Designing a minibinder against a copper amine oxidase-like protein

The target is a copper amine oxidase-like protein from Paenibacillus taihuensis.

Target sequence: MRCRFQEVAAAGPNDITYVNKDNRVMVPLTEGLMNKFGIEYVLSDDAVTVKSKGLEYTYRVGFDSVVCDEKLRFMDTVLEQHDGITYIPAQQVAEIIGATVSWDNEIKKLSVRLNG

Starting binder sequence: MSEAVRRLLALAEGGDLPSAEELSDFYDTHGPERVEEFIRYVEEEAPRFPSREFRRLAETAAFYLYVKLRRRRRRQ

Folding the sequences together gives this model.
């Protein structure tokens, strides 16, 4: 049986999901948000390792490269870090968990829908 | 600096990013010591590389090899 997430709203006035200079939605890599997605992550030096569904994705802050299953892939933007918080593209989260994402910039709402 | 590392740097300097397969072959052919040599060189010298593209390509290759090196060591 497949679950659908109806919505994940950006939280509070300190919610820091934003649209970056490459016009990509960037979400904070935080425990609270990643737990909602069922994603585990580890920060080590300037590398970020994200685990989901038996796959391991490795990123580096400031780079558009992704290493997954010994394959080198590229994102449309880079991982960013601001004020000690690492941000990952929402589209990357969508690919990791098998979801579709949409962003309403007027109300700062990220909607996440698991694909069937 | 070893000839293998020099050749890999020359590819990046020429604007060529080695594929994941080529980087994996580099690892398998030359072993972890040459991989560590390449990673160290890039870490130490990248701020002084003459172009942003050379730096980007070298650092990308180094990152891929770093991830591969780390994974191989966990199996030991």
């Amino acid at each position: 049986m497949r679950c659908r997430f109806q919505e994940v709203a950006a939280a509070g006035p300190n919610d820091i999901t934003y649209v970056n200079k490459d016009n990509r939605v960037m979400v904070p890599l935080t425990e609270g948000l990643m737990n909602k997605f069922g994603i585990e992550y580890v920060l080590s030096d300037d590398a970020v390792t994200v685990k989901s569904k038996g796959l391991e994705y490795t990123y580096r802050v400031g780079f558009d490269s992704v290493v997954c299953d010994e394959k080198l892939r590229f994102m449309d933007t880079v991982l960013e870090q601001h004020d000690g918080i690492t941000y990952i593209p929402a589209q990357q989260v969508a690919e990791i968990i098998g979801a579709t994402v949409s962003w309403d910039n007027e109300i700062k709402k990220l909607s996440v829908r698991l694909n069937g | 600096m070893s000839e293998a590392v020099r050749r890999l740097l020359a590819l990046a300097e020429g604007g060529d990013l080695p594929s994941a397969e080529e980087l994996s072959d580099f690892y398998d052919t030359h072993g972890p010591e040459r991989v560590e040599e390449f990673i160290r060189y890039v870490e130490e010298e990248a701020p002084r590389f003459p172009s942003r593209e050379f730096r980007r390509l070298a650092e990308t290759a180094a990152f891929y090899l770093y991830v591969k090196l780390r994974r191989r060591r966990r199996r030991q």

Every structure and binding outcome described here comes from computation, and none has been measured by experiment.

1. For R56Q, predicted binding to the target is far lower. In the starting design, which is the current lead, R56 on binder helix 4 forms a salt bridge with target D64. The mutant has no reliable bound pose. Glutamine can form hydrogen bonds, but it is shorter than arginine and may not reach D64.

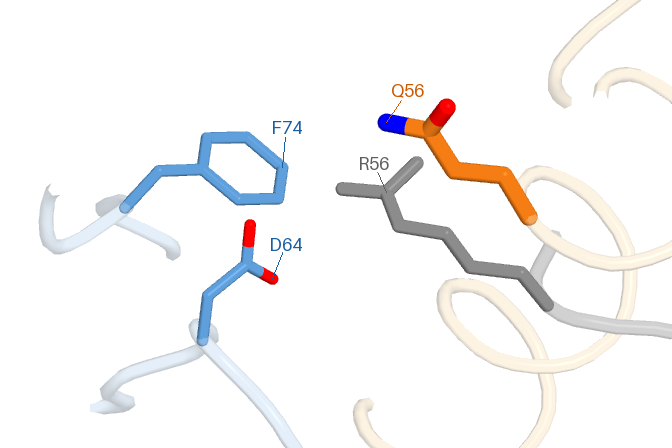
Binder substitution R56Q beside target D64 and F74, with the old side chain gray, the new one orange and target residues blue. Here and below, any dashes link polar atoms that lie close in one sampled model; only those that persist from model to model count as bonds in the text.

2. The model estimates that L11K with A20R greatly diminishes binding. L11, on binder helix 1, has no consistent target contact, while A20, on helix 2, just grazes target E70 and L72. The mutant cannot be placed with confidence. Arginine may crowd the interface at position 20, or lysine may disturb the binder's own fold, but the pair does not separate these possibilities.

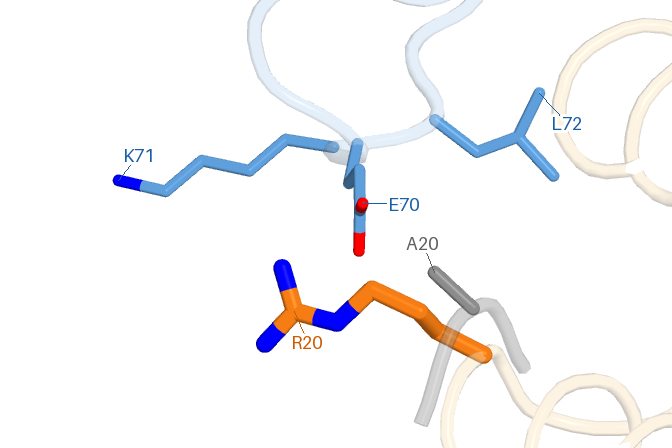
Binder substitution A20R with target E70, K71 and L72.

3. Mutant Y64R behaves as a severely compromised binder in the prediction. Y64, on binder helix 4, rests against target V67 and E70 and hydrogen bonds to the E70 backbone. With arginine, no dependable complex emerges. A positive charge near a glutamate looks attractive, but a flexible chain probably cannot replace the packing of a flat ring.

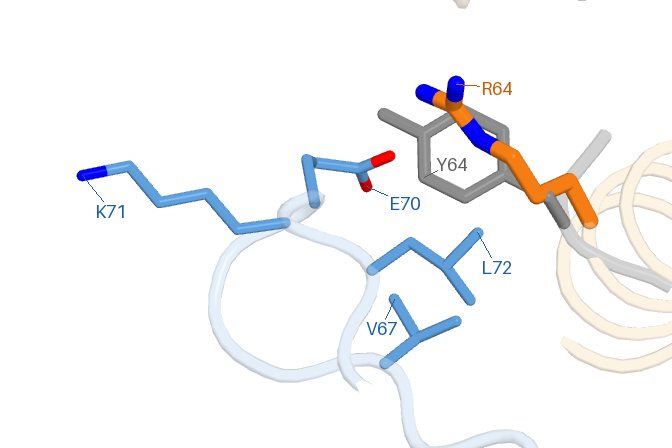
Binder substitution Y64R with target V67, E70, K71 and L72.

4. Introducing F63E into the binder sharply decreases its predicted affinity. Binder F63, on helix 4, lies across target T58, Y59, R60 and V67, a surface formed mostly by strands. The mutant's binding mode is uncertain. Glutamate likely gives up that broad aromatic contact and puts a charge where shedding water is costly.

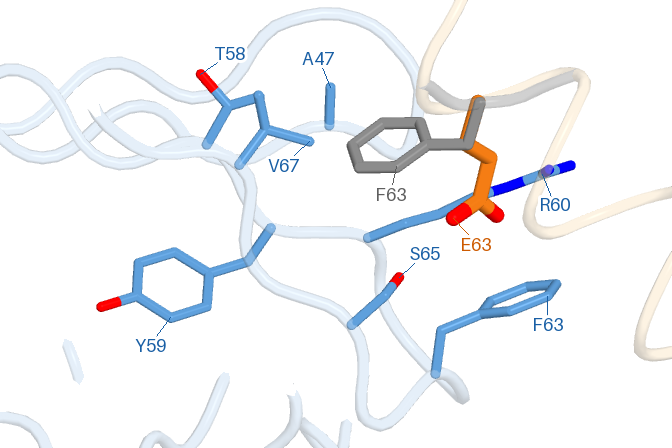
Binder substitution F63E, laid onto the earlier design's pose, with target residues including T58, Y59, R60 and V67.

5. Introduced into this binder, R74I is a roughly neutral change for predicted binding. R74, near the end of helix 4, forms a salt bridge with target E56. Isoleucine makes no lasting target contact, while binder Y66 gains one with target D46. The bridge seems dispensable here, perhaps because exposed ion pairs compete with water. The substitution is not kept.

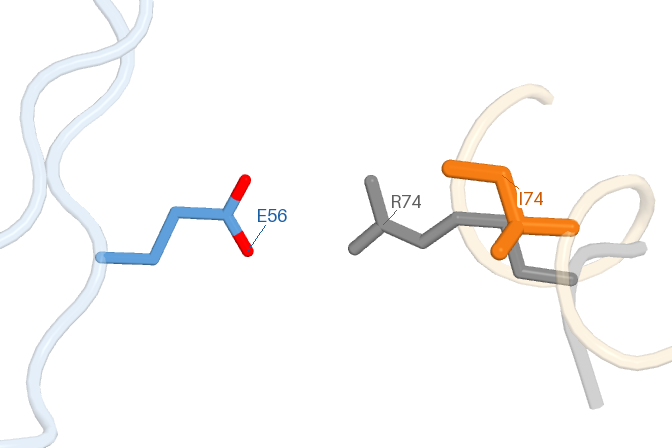
Binder substitution R74I with target E56.

6. For Y64D, computed binding is much lower. The tyrosine that covers target V67 and E70 is gone, and the mutant finds no convincing position on the target. Aspartate is probably too short and polar to cover the same surface, and it may also repel E70. Both a positive and a negative replacement have now fared badly, which points toward lost packing as the shared cause.

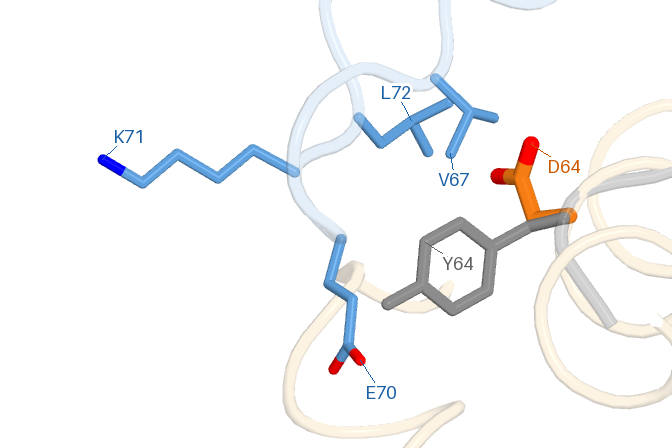
Binder substitution Y64D, laid onto the earlier design's pose, with target V67, E70, K71 and L72.

7. By the model's estimate, V67M strongly diminishes binding. Binder V67, on helix 4, nestles against target T58 and the target's own V67. No trustworthy contacts can be assigned to the methionine. Both side chains are hydrophobic, so shape is the likelier issue: a longer chain may not fit the space that compact valine fills.

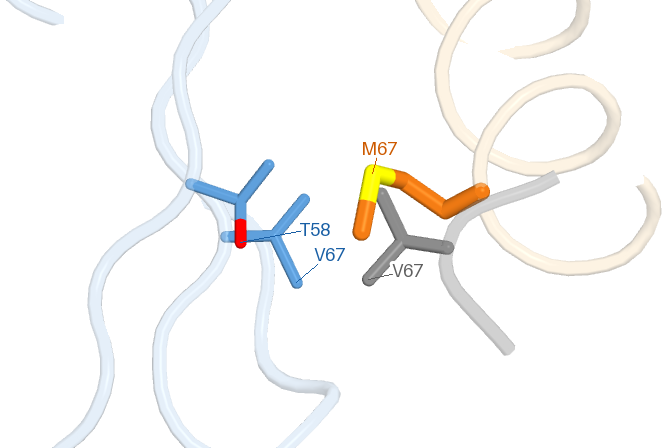
Binder substitution V67M with target T58 and V67.

8. The mutant carrying R56M and Y64W is modelled as a much poorer binder. It alters both the salt bridge to target D64 and the ring against target V67 and E70, and its placement is unresolved. Methionine offers D64 no hydrogen bond donor, and tryptophan may be too bulky for the tyrosine's site. Either substitution, or both, could be responsible.

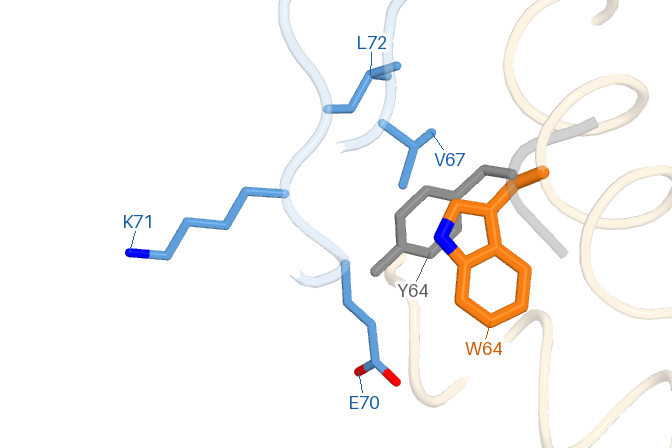
Binder substitution Y64W with target V67, E70, K71 and L72.

9. Introducing R56V greatly decreases the binder's expected affinity. Arginine reaches target D64, whereas valine is short and has no polar group, and the mutant yields no credible complex. Read alongside R56Q, this suggests that position 56 needs enough length to bring a donor to the aspartate.

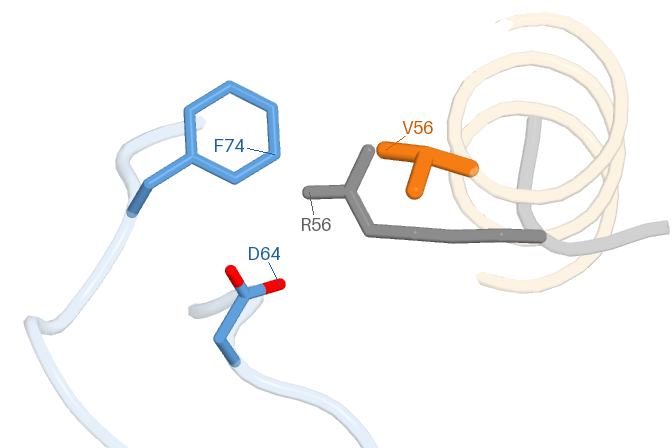
Binder substitution R56V with target D64 and F74.

10. In this binder, T60N is a major setback for predicted binding. T60, on helix 4, sits against the hydrophobic target residues L72 and F74. The asparagine mutant cannot be docked reliably. Although threonine counts as polar, its methyl group can pack against such a patch, and an amide is presumably a poor stand-in.

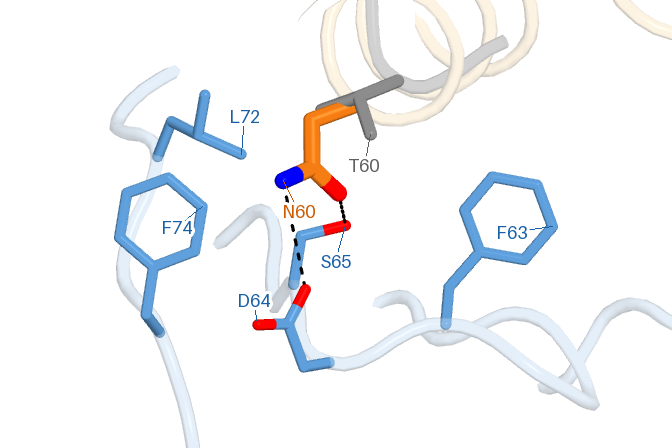
Binder substitution T60N with target F63, D64, S65, L72 and F74.

11. For Y64L combined with R71S, modelled binding is far lower. In the current lead, Y64 contacts target V67 and E70, and R71, farther along helix 4, pairs with target E56. The mutant's contacts are too uncertain to read. Leucine keeps hydrophobic character but lacks a flat ring, a plausible cause, though a contribution from R71S cannot be excluded.

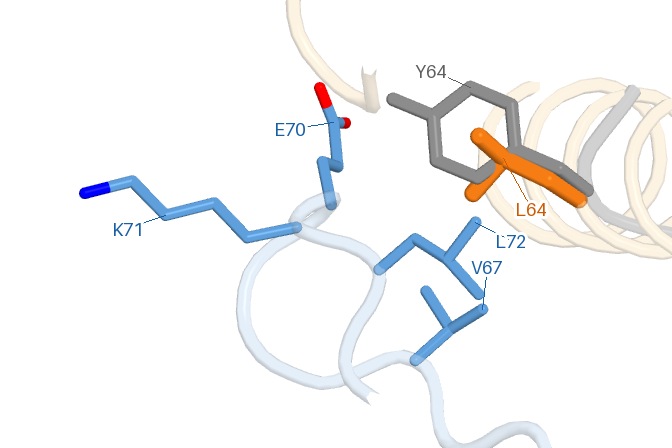
Binder substitution Y64L with target V67, E70, K71 and L72.

12. The model estimates that Y64E with R74Y weakens binding drastically. The pair removes the ring beside target V67 and E70 and a salt bridge to target E56, leaving no well-defined complex. Since R74I is tolerated and Y64D is not, suspicion falls on the glutamate, although neither substitution is tested alone.

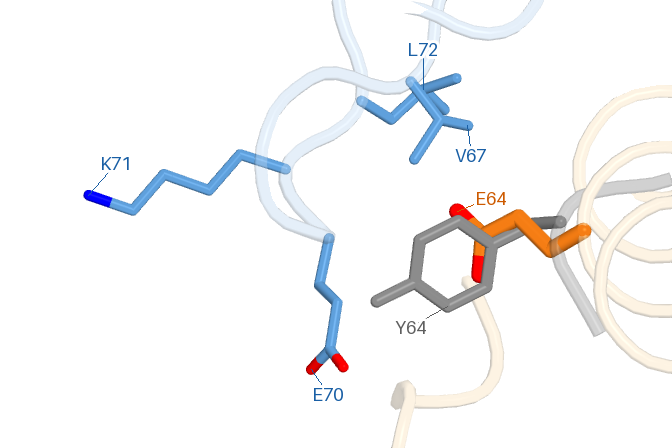
Binder substitution Y64E with target V67, E70, K71 and L72.

13. Mutant Y66H is predicted to bind about as well as the current lead. Y66, on binder helix 4, has no persistent target contact in that design, while histidine leans against target D46. An added contact evidently need not improve a design, perhaps because this one is peripheral. The starting design remains the lead.

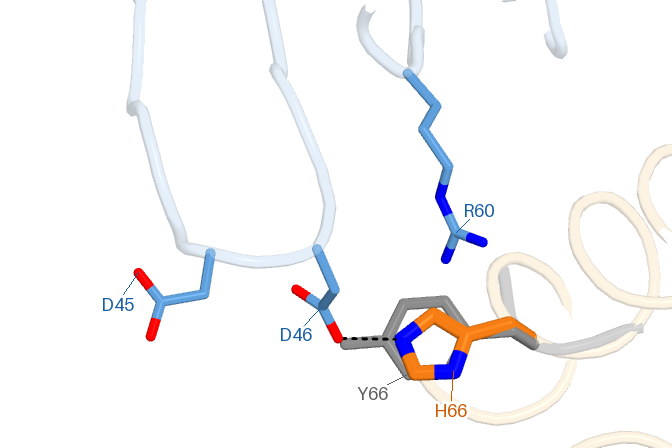
Binder substitution Y66H with target D45, D46 and R60.

14. Introducing A20S into the binder increases its predicted affinity. The alanine on helix 2 only brushes target E70 and L72. Serine packs against target K71 and hydrogen bonds to the backbone of target L72, and binder Y66 also comes to rest on target D46. The likely gain is a hydroxyl that meets an available backbone group on the strand while adding very little bulk. This mutant becomes the current lead.

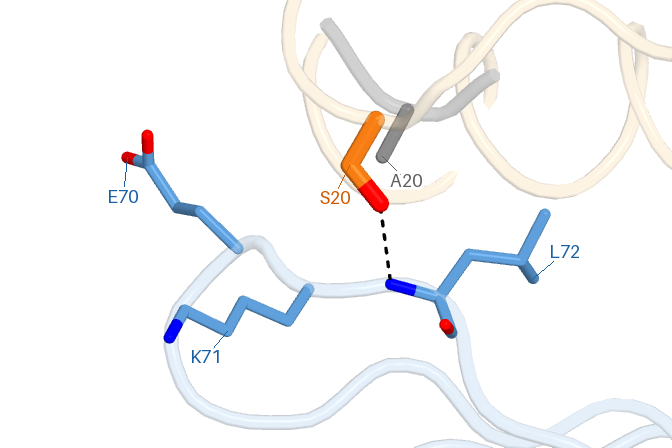
Binder substitution A20S with target E70, K71 and L72.

15. Introduced into the new lead, V67S is a large setback for computed binding. Valine fits against target T58 and V67, whereas the serine mutant has no secure placement. A small polar side chain probably leaves that surface poorly covered. Together with V67M, this suggests that both size and nonpolar character matter here.

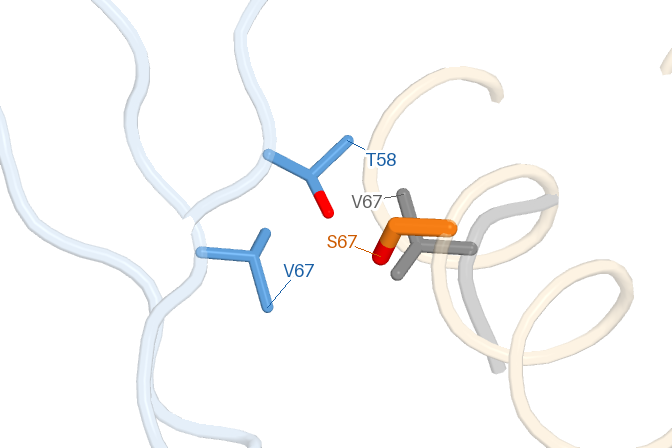
Binder substitution V67S with target T58 and V67.

16. For R7E with K68L, predicted binding holds about steady. Position 7, on binder helix 1, makes no regular target contact before or after. On helix 4, the salt bridge from K68 to target E70 gives way to leucine packing against that residue. Binder R71 gains bridges to target D69 and E70, and binder R72 gains one to E70, so neighboring arginines may compensate for the lysine. Neither substitution is carried forward.

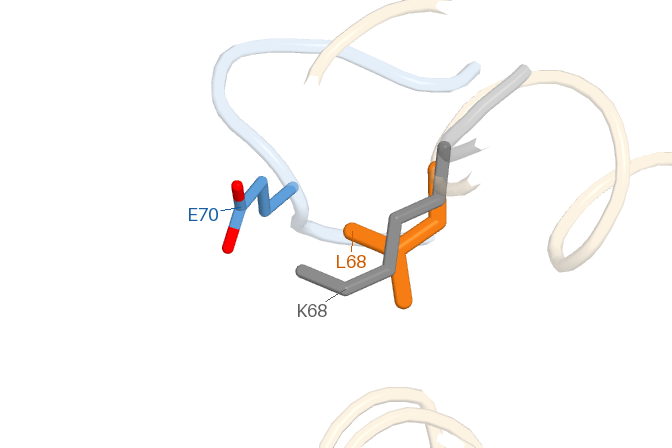
Binder substitution K68L with target E70.

17. The model estimates that R56Y boosts binding. In place of arginine's salt bridge to target D64, tyrosine hydrogen bonds to the same aspartate and packs against target F63. A positive charge is therefore not required. Unlike glutamine or valine, tyrosine holds a donor at the end of a long, rigid side chain, which probably preserves the reach while adding packing surface. R56Y joins A20S in the current lead.

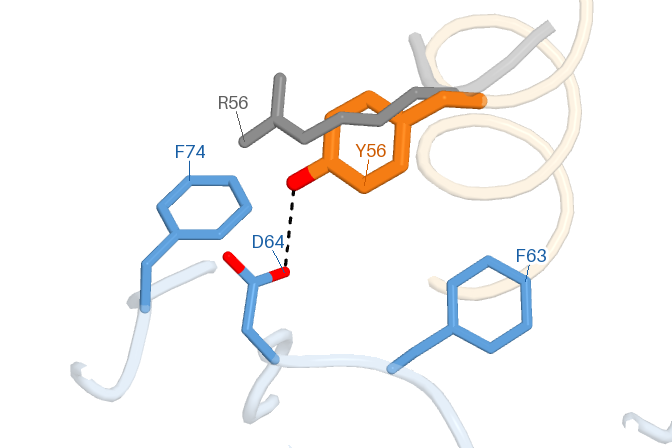
Binder substitution R56Y with target F63, D64 and F74.

18. The mutant with R71I and R75N behaves as an improved binder in the prediction. Both positions lie toward the end of helix 4. The salt bridge from R71 to target E56 disappears, and neither I71 nor the old or new residue at 75 contacts the target consistently. A bridge from binder E21 to target K71 is lost too. The contacts do not explain the gain, and neither substitution can be credited alone. Both enter the current lead.

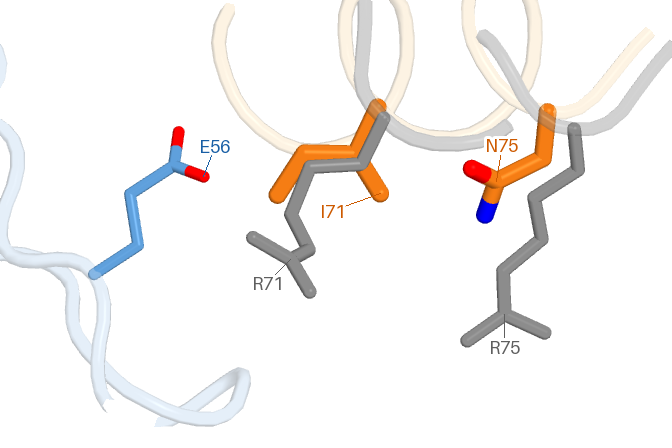
Binder substitutions R71I and R75N with target E56.

19. Introducing Y64F leaves predicted affinity essentially unchanged. In the current lead, Y64 touches target V67, E70 and L72 and hydrogen bonds to the E70 backbone. Phenylalanine loses that bond but keeps the packing and extends it to target K71. Elsewhere, binder E21 regains its bridge to K71, and a backbone hydrogen bond links binder E59 with target R60. The ring appears to matter more than its hydroxyl, though the new contacts may offset a loss. The lead keeps its tyrosine.

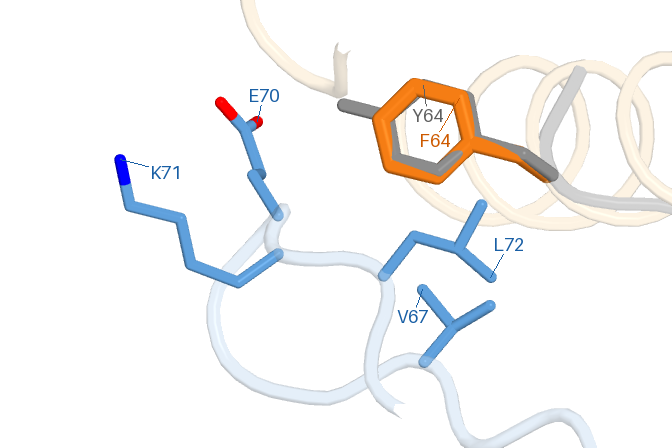
Binder substitution Y64F with target V67, E70, K71 and L72.

The best design overall is mutant 18, which carries A20S, R56Y, R71I and R75N. It is predicted to bind far better than the starting design, and its interface is modelled with confidence.

Final binder sequence: MSEAVRRLLALAEGGDLPSSEELSDFYDTHGPERVEEFIRYVEEEAPRFPSREFRYLAETAAFYLYVKLRIRRRNQ

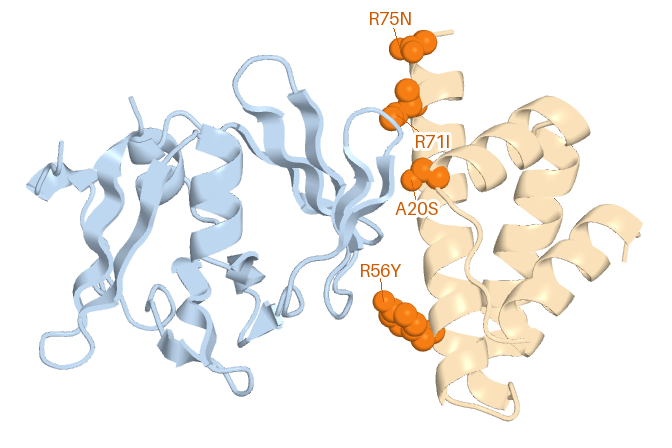
The whole final complex, with the target pale blue, the binder pale orange and the side chains that differ from the start as orange spheres.

Against this target, the predictions favor a helix that lays closely fitted side chains across the strands. Binder F63 supplies an aromatic face for target T58, Y59, R60 and V67. Binder position 64 favors tyrosine or phenylalanine against target V67, E70 and L72. Beside these rings, compact branched residues are preferred: binder V67 against target T58 and V67, and binder T60 against target L72 and F74.

Two polar contacts complement this packing. The predictions favor a small hydrogen bonding residue, serine, at binder position 20 for the backbone of target L72. At binder position 56 they favor a long side chain that can donate a hydrogen bond to target D64, with tyrosine ahead of arginine. The salt bridges from binder K68, R71 and R74 each appear replaceable in at least one setting. Binder L17, E59 and R70 also contact the target, but their preferences are untested.

The changes to avoid, by these predictions, are charges in place of the rings at binder positions 63 and 64, shorter side chains at 56, an amide at 60, and a longer or a polar residue at 67. A bulky residue at 20 and leucine or tryptophan at 64 are also suspect, though that evidence comes only from paired substitutions.